Client: I want to learn what makes a nanobody suit one face of ThiS, the sulfur carrier protein from a Fulvivirga bacterium, a small protein that carries sulfur for making thiamine. Which surface does the binder cover at the start? The two chains, numbered sequentially from their first residues, are these.
Target, ThiS: MDVSVNHESYQLDETINLQRLIERLDLSESGIAIAINNVIINRSDWRQTQLSDRDNILIIQAVQGG
Starting nanobody: QVQLVESGGGLVQAGGSLRLSCTASGRTSSIVRVAWFRQAPGKERDRVSAIKILLGGTWYHDSVKGRFTISRDNAKNTVYLQMNSLKPEDTAVYYCAARPISSDPDTDAYDYWGQGTQVTVSS

Predicted structure:
């Protein structure tokens, strides 16, 4: 299964959900926003959001406030 | 498959600086983290610094924090370790290691390793 994350291709050896992808990418779960195919995915939905082949995933780091 | 090649090691006097490079080739788009390790004779191999490829988060061992800086140039598939204010205790073989997206995130495993570059800091 191939996905695009921030315009870079990644080969995944299994079908995984969005939460699992975030863990595999070694990302902090706080301070980021995620869209799949231009649709924002709320953090509460990450575990239920199954990835599909050729999904386009955008991960944006929010500005950290004081 | 990914191959890693380190460069930039050498002999330097205490207080000096070196910049190590780790250049990756092969299927580099699968890499999510790169780290530098070092091993002195008779000692265990220790992680010195790491960088997360997607968003650029960095980590440093306390013994090098403030002296070493890890950075990346994704266009060149290269990760750098800028080592300043070097001490004789920094003498070691330095290894570049890379972690692919397929690795279990609950482990601290690195699947790809370079051959190492010697850094020797004389007093």
């Amino acid at each position: 299964m191939d996905v695009s994350v921030n315009h870079e291709s990644y080969q995944l050896d299994e079908t995984i959900n969005l939460q699992r992808l975030i863990e595999r990418l070694d990302l902090s779960e706080s301070g980021i926003a995620i869209a799949i195919n231009n649709v924002i995915i709320n953090r509460s939905d990450w575990r239920q959001t199954q990835l599909s082949d050729r999904d386009n995933i955008l991960i944006i780091q929010a500005v950290q406030g004081g | 498959q990914v191959q890693l090649v380190e460069s930039g090691g050498g002999l330097v006097q205490a207080g000096g600086s070196l910049r190590l490079s780790c250049t990756a080739s092969g299927r580099t788009s699968s890499i999510v983290r790169v780290a530098w390790f070092r091993q002195a004779p008779g000692k265990e191999r220790d992680r010195v610094s790491a960088i997360k490829i997607l968003l650029g988060g960095t980590w440093y061992h306390d013994s090098v924090k403030g002296r070493f800086t890890i950075s990346r140039d994704n266009a060149k598939n290269t990760v750098y370790l800028q080592m300043n204010s070097l001490k004789p205790e920094d003498t070691a073989v330095y290894y570049c290691a890379a972690r692919p997206i397929s690795s279990d995130p609950d482990t601290d495993a690195y699947d790809y390793w370079g051959q190492g570059t010697q850094v020797t800091v004389s007093s």

Consultant: It covers a mostly greasy patch with charges around it. The target's Tyr10, Leu12, Leu25 and Leu27 supply much of the grease, while its Arg20, Glu23, Arg24 and Asp26 supply the charge. From the binder, CDR1 places Val32 against the target's Leu25 and pairs Arg33 with its Asp26. CDR2 sets Lys52 on Asp26, and Leu54 and Leu55 around Leu27. CDR3 lays Ile101 on Tyr10, Leu12, Arg24 and Leu25, with Pro105 over Arg20, Glu23 and Arg24. All of this, the structures and the binding outcomes alike, comes from a structure prediction model, not from the bench.

Client: Trial 1 makes three replacements: in CDR2, arginine in place of Lys52 and phenylalanine in place of Leu55; in CDR3, phenylalanine in place of Ile101. Do they strengthen binding to the target?

Consultant: Yes, predicted binding is stronger, and this variant becomes the baseline. Lys52 rests on the target's Asp26 and hydrogen-bonds to its backbone, whereas Arg52 forms a salt bridge with that residue. Phe55 adds the target's Ile59 to Leu27 and Gln61, and Phe101 adds its Leu21. Probably the larger aromatic rings suit this greasy patch, though the three changes can't be ranked.

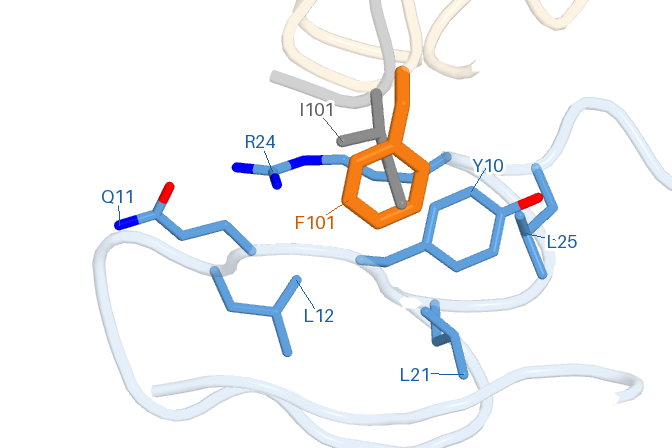
Phenylalanine in place of Ile101, with the old side chain gray, the new one orange, and the target's Tyr10, Gln11, Leu12, Leu21, Arg24 and Leu25 blue. The close-ups each come from a single predicted structure, whose polar contacts are dashed; the description keeps to bonds found in a majority of the models.

Client: Trial 2 puts histidine in place of Ser30 in CDR1 and serine in place of the new Arg52. What's the binding verdict?

Consultant: Favorable: stronger predicted binding, so both replacements join the baseline. Ser30 has no steady contact with the target, while His30 rests on its Tyr10 and hydrogen-bonds to the backbone of its Ser9. Ser52 gives up the salt bridge but hydrogen-bonds to the target's Asp26, side chain and backbone. Histidine's new contacts may outweigh the lost charge pair, but the trial doesn't separate the two.

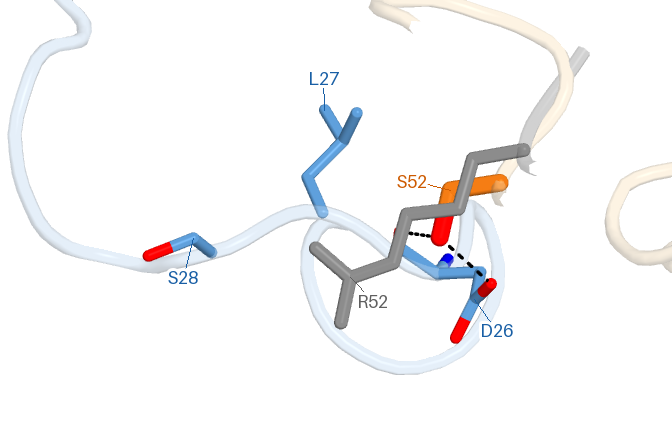
Serine in place of Arg52, near the target's Asp26, Leu27 and Ser28.

Client: Trial 3 tries methionine in place of His30, and in CDR3 glutamate in place of Phe101 and tyrosine in place of Ser102. Should I expect binding to stay intact, or change?

Consultant: Change, and much for the worse, by the prediction; the baseline stays. The model finds no dependable placement for this variant, so only the old contacts can be read. Phe101 sits among the target's Tyr10, Leu12, Leu21, Arg24 and Leu25, and His30 holds Ser9 and Tyr10. Ser102 only grazes Arg24. A charged glutamate is likely a poor fit among so many greasy neighbors.

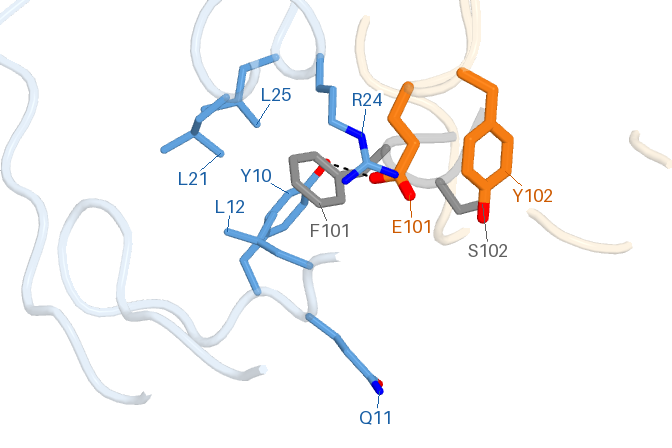
Glutamate in place of Phe101 and tyrosine in place of Ser102, near the target's Tyr10, Gln11, Leu12, Leu21, Arg24 and Leu25.

Client: Trial 4 has glutamate in place of Arg33 in CDR1, phenylalanine in place of Leu54 in CDR2, and glutamate in place of Asp104 in CDR3. Does this variant weaken or strengthen the association?

Consultant: It weakens it greatly, the model predicts, and the baseline is unchanged. In the baseline, Arg33 forms a salt bridge with the target's Asp26, Leu54 touches its Leu27, and Asp104 pairs with its Arg20. No trustworthy contacts emerge for the variant. Glutamate at 33 would set negative against negative at Asp26, a plausible reason, though its companions may contribute.

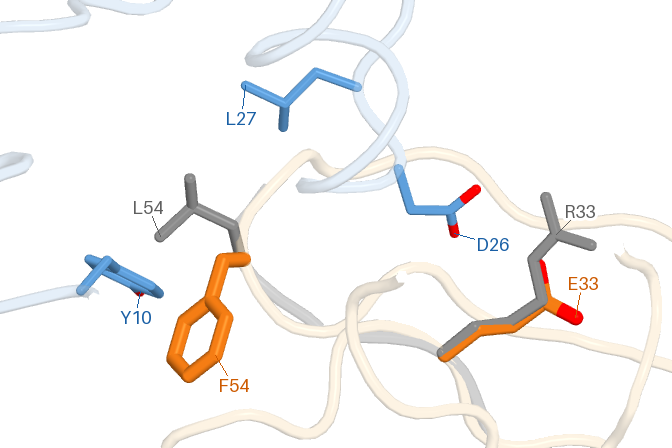
Phenylalanine in place of Leu54 and glutamate in place of Arg33, laid onto the earlier design's pose, near the target's Tyr10, Asp26 and Leu27.

Client: Trial 5 combines alanine in place of Arg33, tryptophan in place of Leu54, and methionine in place of Arg99 in CDR3. Does that strengthen binding?

Consultant: No, predicted binding gets much weaker, and the baseline holds. Arg33 and Arg99 both form salt bridges with the target's Asp26, and neither alanine nor methionine carries a charge to replace them. That loss is a reasonable inference for the drop. Tryptophan is also far bulkier than the leucine that rests on the target's Leu27, and the model offers no reliable pose to show where it goes.

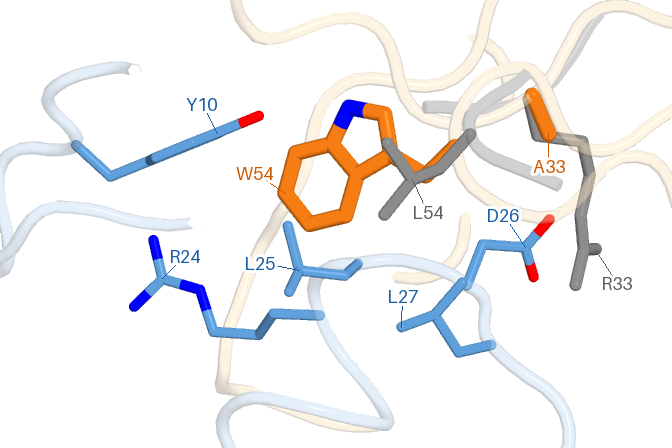
Tryptophan in place of Leu54 and alanine in place of Arg33, laid onto the earlier design's pose, near the target's Tyr10, Arg24, Leu25, Asp26 and Leu27.

Client: Trial 6 uses tyrosine in place of Phe55, arginine in place of Asp104, and leucine in place of Pro105. What's the binding verdict?

Consultant: Unfavorable: weaker predicted binding, and the baseline stays. Phe55 lies on the target's Leu27, Ile32, Ile59, Ile60 and Gln61; Tyr55 keeps only Leu27 and adds Ser28. Arg104 swaps the salt bridge with the target's Arg20 for contact with its Asp13. Leu105 keeps Arg20 but loses Glu23 and Arg24. The shrunken greasy contact at 55 probably hurts, in a share that can't be measured here.

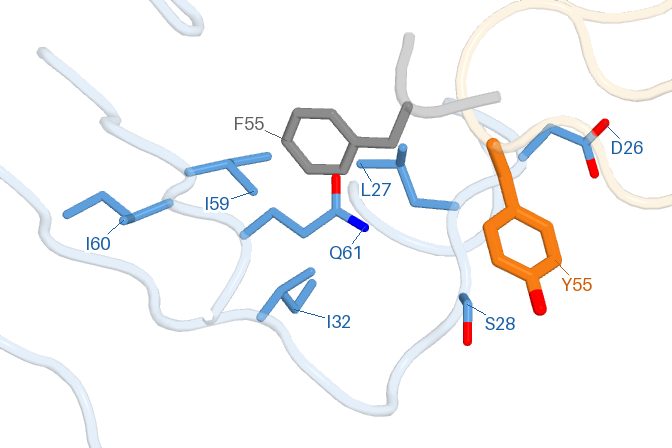
Tyrosine in place of Phe55, near the target's Asp26, Leu27, Ser28, Ile32, Ile59, Ile60 and Gln61.

Client: Trial 7 places tyrosine in place of both Leu54 and Phe55, with valine in place of Ser102. Should I expect binding to stay intact, or change?

Consultant: Change, and sharply for the worse, in the prediction. The baseline remains. Leu54 and Phe55 both rest on the target's Leu27, and Phe55 also reaches Ile32, Ile59, Ile60 and Gln61. Two tyrosines bring polar hydroxyls to that greasy area, which may be costly. The variant's own contacts are too uncertain to test the idea.

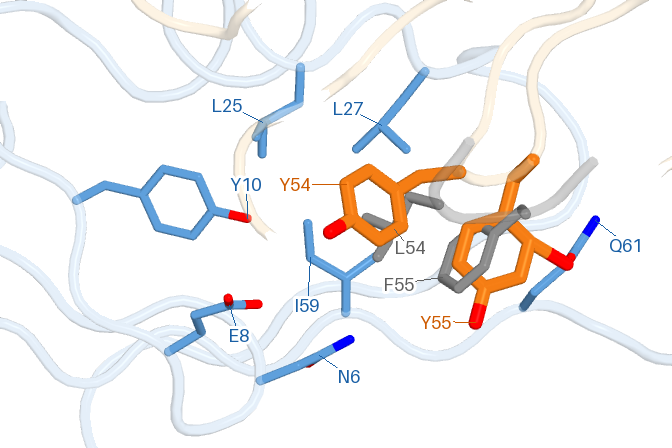
Tyrosine in place of Phe55 and of Leu54, near the target's Asn6, Glu8, Tyr10, Leu25, Leu27, Ile59 and Gln61.

Client: Trial 8 introduces glycine in place of Ser52, tyrosine in place of Arg99, and glycine in place of Ser102. Does the variant weaken or strengthen the association?

Consultant: It weakens it, by a wide predicted margin, so nothing carries forward. Ser52 hydrogen-bonds to the target's Asp26, and Arg99 forms a salt bridge with the same residue. Glycine has no side chain to bond with and tyrosine has no positive charge, so Asp26 probably loses partners. Ser102 barely meets the target's Arg24. The model can't place this variant with any assurance.

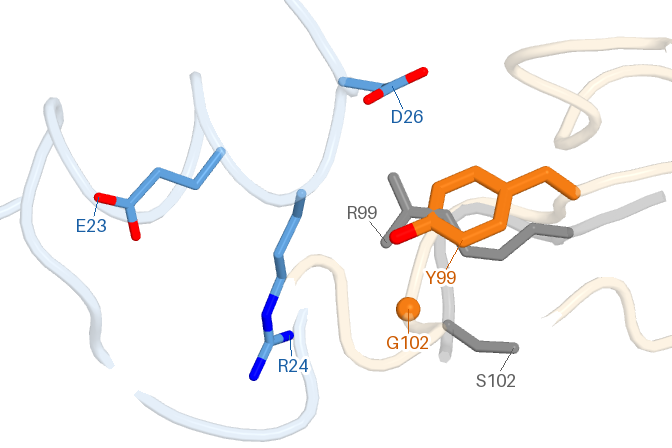
Tyrosine in place of Arg99 and glycine in place of Ser102, near the target's Glu23, Arg24 and Asp26.

Client: Trial 9 stays in CDR3: glutamate in place of Phe101, alanine in place of Ser102, and glutamate in place of Asp106. Does it strengthen binding?

Consultant: No, binding is predicted to be far weaker, and the baseline stands. Phe101 again gives up its place among the target's Tyr10, Leu12, Leu21, Arg24 and Leu25 to a charged residue, the likeliest problem by inference. Asp106 pairs with the target's Arg20 while sitting close to its like-charged Glu23. Glutamate keeps that charge but is longer, and no dependable pose shows the effect.

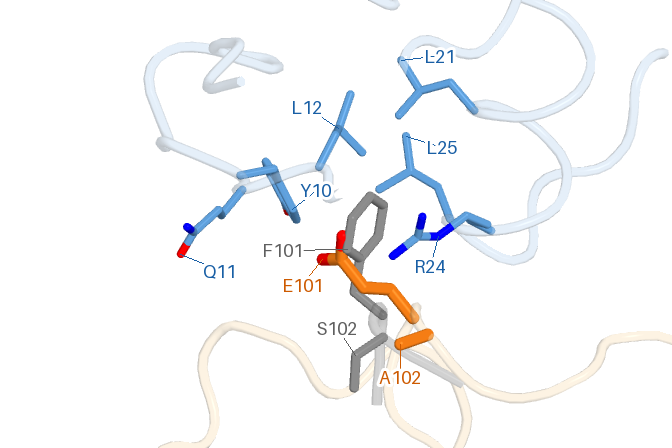
Glutamate in place of Phe101 and alanine in place of Ser102, laid onto the earlier design's pose, near the target's Tyr10, Gln11, Leu12, Leu21, Arg24 and Leu25.

Client: Trial 10 goes greasy: leucine in place of Arg33, valine in place of Phe101, and leucine in place of Asp104. What's the binding verdict?

Consultant: Unfavorable: much weaker predicted binding, and the baseline is kept. Two charged residues disappear, Arg33 from the target's Asp26 and Asp104 from its Arg20. Valine is also much smaller than the phenylalanine it replaces. Lost charge pairing is a sensible inference, but the three changes are tangled together and the variant's pose is unreliable.

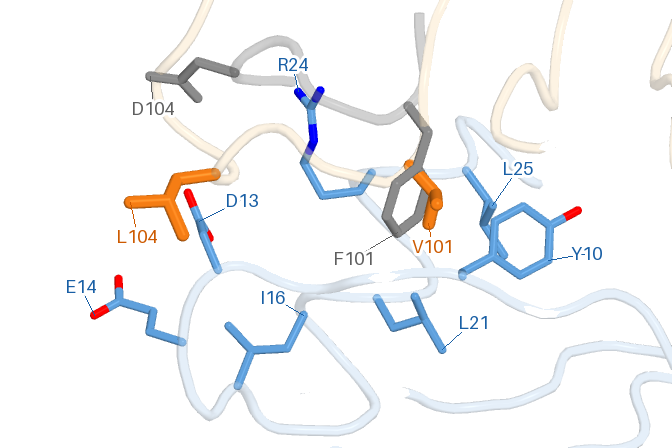
Valine in place of Phe101 and leucine in place of Asp104, near the target's Tyr10, Asp13, Glu14, Ile16, Leu21, Arg24 and Leu25.

Client: Trial 11 looks gentle: isoleucine in place of Val32 in CDR1 and threonine in place of Ser102. Should I expect binding to stay intact, or change?

Consultant: Change, and heavily for the worse, according to the model; the baseline stays put. Val32 touches the target's Leu25 and Asp26, and Ser102 only brushes its Arg24. Both newcomers are just slightly larger and similar in character. The contacts don't explain so large a drop, and the variant has no settled pose to consult.

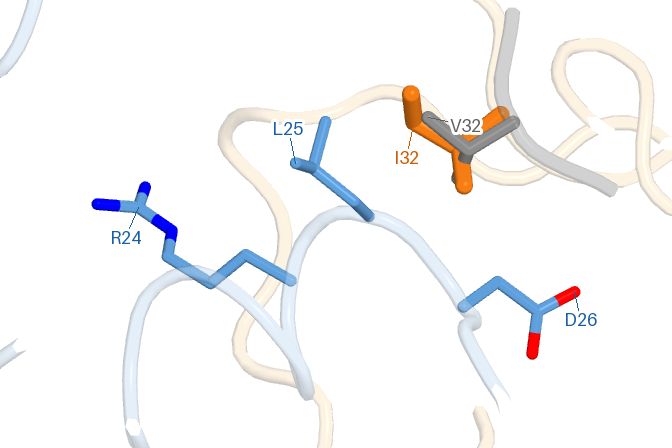
Isoleucine in place of Val32, near the target's Arg24, Leu25 and Asp26.

Client: Trial 12 sets alanine in place of Ser29 in CDR1, tryptophan in place of Phe101, and asparagine in place of Asp106. Does the variant weaken or strengthen the association?

Consultant: It weakens it, the model predicts, and the baseline survives. Trp101 keeps most of phenylalanine's contacts but loses the target's Leu25. Asn106 has no steady contact, so the salt bridge with the target's Arg20 is gone, and Pro105 lets go of Arg20 too. Ala29 merely skims Glu8 and Tyr10. The missing charge at 106 likely matters, but it isn't isolated.

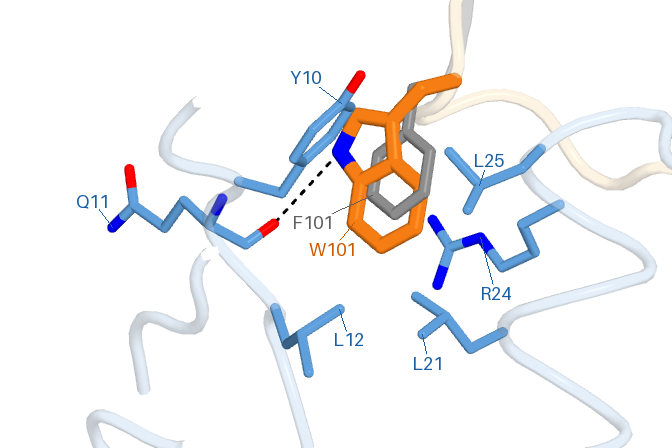
Tryptophan in place of Phe101, near the target's Tyr10, Gln11, Leu12, Leu21, Arg24 and Leu25.

Client: Trial 13 works in CDR2, with methionine in place of Leu54 and glutamine in place of Gly57. Does it strengthen binding?

Consultant: Yes, predicted binding is stronger, and both replacements enter the baseline. Leu54 touches only the target's Leu27; Met54 covers Leu25 as well. Gly57 has no steady contact, while Gln57 hydrogen-bonds to the backbone of the target's Ser28. A longer greasy side chain and a new polar one both plausibly help, in unknown proportion.

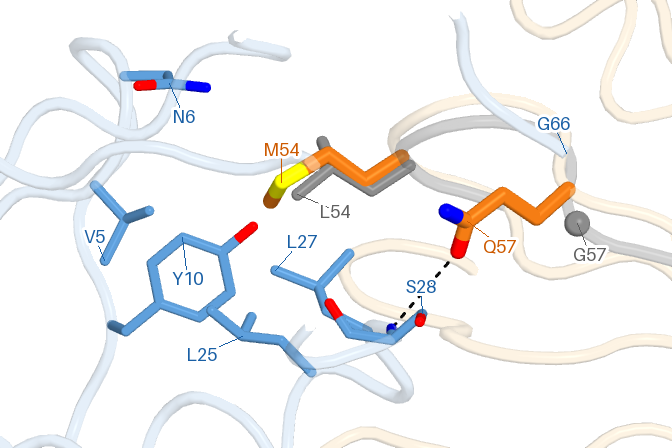
Methionine in place of Leu54 and glutamine in place of Gly57, near the target's Val5, Asn6, Tyr10, Leu25, Leu27, Ser28 and Gly66.

Client: Trial 14 returns to CDR3 with leucine in place of Phe101, threonine in place of Ser102, and alanine in place of Ser103. What's the binding verdict?

Consultant: Unfavorable: weaker predicted binding, with the baseline unchanged. Leu101 still meets the target's Tyr10, Arg24 and Leu25 but loses Leu12, Leu21 and the hydrogen bond from the binder's backbone to Arg24. Residues 102 and 103 go from grazing Arg24 to no steady contact. Elsewhere, Arg99 drops its salt bridge with Asp26. Leucine is probably too small to fill phenylalanine's place.

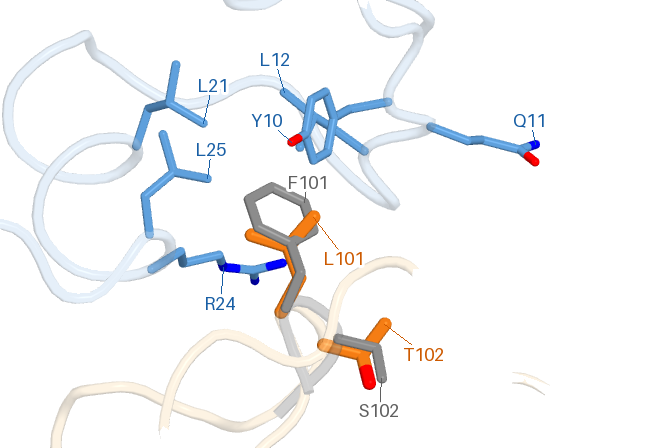
Leucine in place of Phe101 and threonine in place of Ser102, near the target's Tyr10, Gln11, Leu12, Leu21, Arg24 and Leu25.

Client: Trial 15 has tyrosine in place of Phe55 and glycine in place of Ser102. Should I expect binding to stay intact, or change?

Consultant: Change, and far for the worse, by the prediction, so the baseline stays. Tyr55 keeps the target's Leu27, Ile59 and Gln61 and gains hydrogen bonds to Asn6 and the backbone of Ile59, but it loses Ile32 and Ile60. Gly102 grazes Arg24 just as serine does. These modest shifts don't account for the size of the fall.

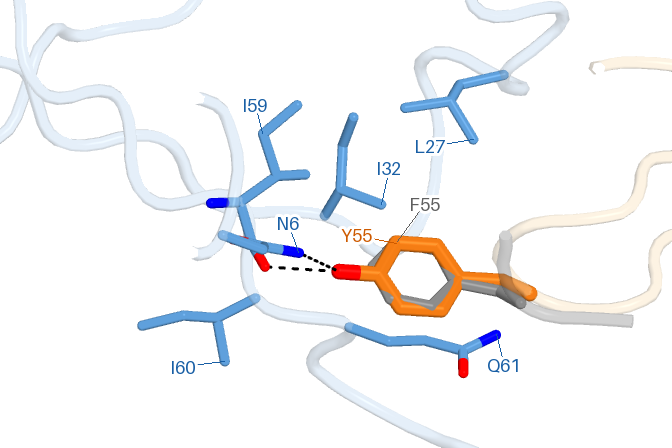
Tyrosine in place of Phe55, near the target's Asn6, Leu27, Ile32, Ile59, Ile60 and Gln61.

Client: Trial 16 tries tyrosine in place of Arg33, threonine in place of Met54, and glutamate in place of Asp106. Does the variant weaken or strengthen the association?

Consultant: It weakens it severely in the model's prediction, and the baseline holds. Tyrosine can't supply the positive charge that Arg33 offers the target's Asp26, a likely cost. Threonine is shorter and more polar than the methionine resting on Leu25 and Leu27. With no believable pose for the variant, the damage can't be divided among the three.

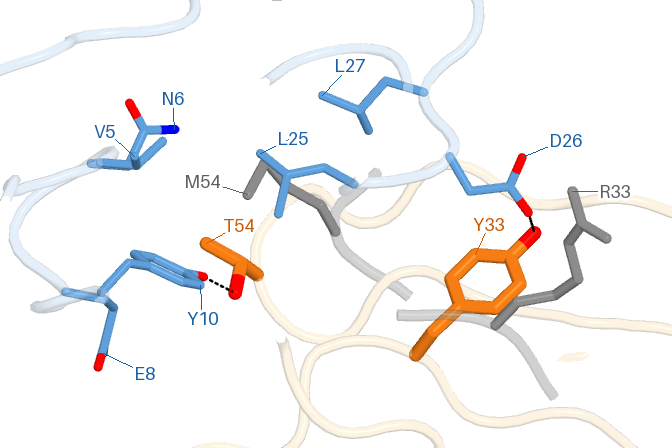
Threonine in place of Met54 and tyrosine in place of Arg33, near the target's Val5, Asn6, Glu8, Tyr10, Leu25, Asp26 and Leu27.

Client: Trial 17 places proline in place of Ser29, arginine in place of Ser52, and threonine in place of Pro100 in CDR3. Does it strengthen binding?

Consultant: Yes, predicted binding is stronger, and all three replacements carry forward. Arg52 trades serine's hydrogen bonds for a salt bridge with the target's Asp26. Pro29 has no steady contact, and Thr100 only skims Arg24. Yet Arg99 loses its bridge to Asp26, Asp104 loses its bridge to Arg20, and Phe55 loses Ile32. The contacts alone don't clearly explain the gain.

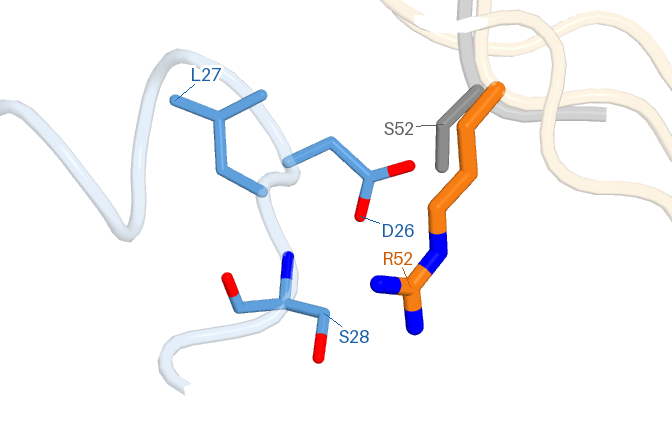
Arginine in place of Ser52, near the target's Asp26, Leu27 and Ser28.

Client: Trial 18 uses asparagine in place of Arg33, leucine in place of Met54, and alanine in place of Pro105. What's the binding verdict?

Consultant: Unfavorable: far weaker predicted binding, and the baseline stays. Asn33 still hydrogen-bonds to the target's Asp26, but the salt bridge is gone. Leu54 loses Leu25, and Ala105 loses Arg20 while keeping Glu23 and Arg24. His30 gains a hydrogen bond to Glu8, evidently not enough to compensate. A neutral residue facing Asp26 is probably part of the trouble.

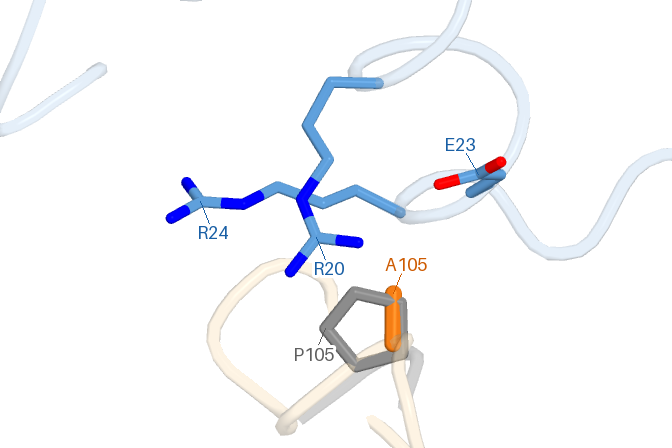
Alanine in place of Pro105, near the target's Arg20, Glu23 and Arg24.

Client: Trial 19 has tyrosine in place of Arg52, aspartate in place of Phe101, and methionine in place of Asp106. Should I expect binding to stay intact, or change?

Consultant: Change, and much for the worse, the model predicts; the baseline is retained. Tyr52 still touches the target's Asp26 but without a salt bridge. Asp101 hydrogen-bonds to Tyr10 yet loses Leu12, Leu21 and Leu25. Met106 has no steady contact, so the pairing with Arg20 goes too. Losing both charge pairs and greasy contact likely adds up.

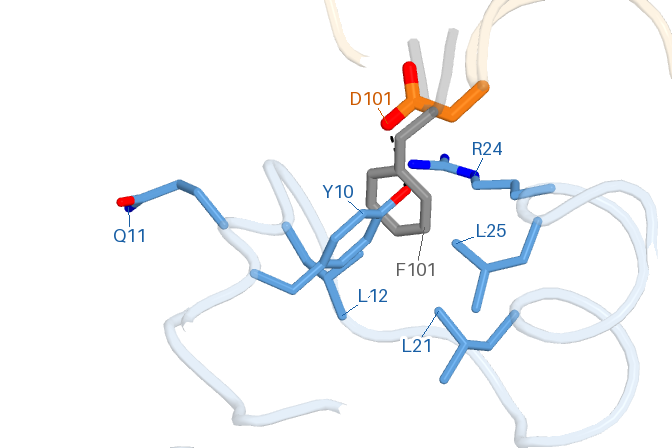
Aspartate in place of Phe101, near the target's Tyr10, Gln11, Leu12, Leu21, Arg24 and Leu25.

Client: Which design stands best overall, and what is its sequence?

Consultant: The variant from trial 17, predicted to bind far better than the starting nanobody. Against that start it carries Pro29, His30, Arg52, Met54, Phe55, Gln57, Thr100 and Phe101.
Best design: QVQLVESGGGLVQAGGSLRLSCTASGRTPHIVRVAWFRQAPGKERDRVSAIRIMFGQTWYHDSVKGRFTISRDNAKNTVYLQMNSLKPEDTAVYYCAARTFSSDPDTDAYDYWGQGTQVTVSS

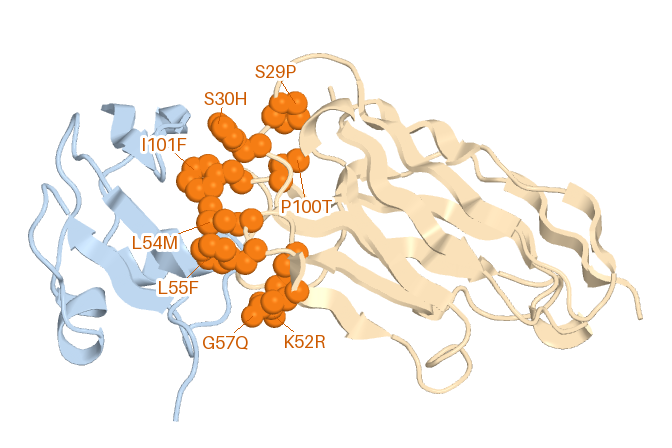
The whole final complex, with the target pale blue, the binder pale orange, and the side chains that differ from the start shown as orange spheres.

Client: So what does this target want from a binder?

Consultant: The predictions favor positive charge at the target's Asp26. Keep arginine at 33: glutamate, alanine, leucine, tyrosine and asparagine all appear in variants that fall far behind. Position 52 is more forgiving, since arginine and serine both appear in improved designs, while glycine and tyrosine appear only in losing ones.

They also favor greasy side chains of the right size. Phenylalanine at 101 suits the pocket around the target's Tyr10, Leu12, Leu21 and Leu25; acidic, smaller and bulkier replacements all sit in weaker variants. Phenylalanine suits 55, where tyrosine loses out three times, and methionine suits 54 better than aromatics or threonine seem to.

Around the target's Arg20, keep aspartate at 106 and proline at 105. Histidine at 30 and glutamine at 57 add useful-looking polar contacts. Leave Val32 and Ser102 alone, although the contacts don't show why changes there accompany losses. The salt bridges from Arg99 and Asp104 look less essential, because the best design lacks them, yet every replacement tried at those two positions sits in a weaker variant.

Most of these replacements were tried in company, so treat each lesson as a lean, not a proof. Whether any of these designs really binds remains unknown.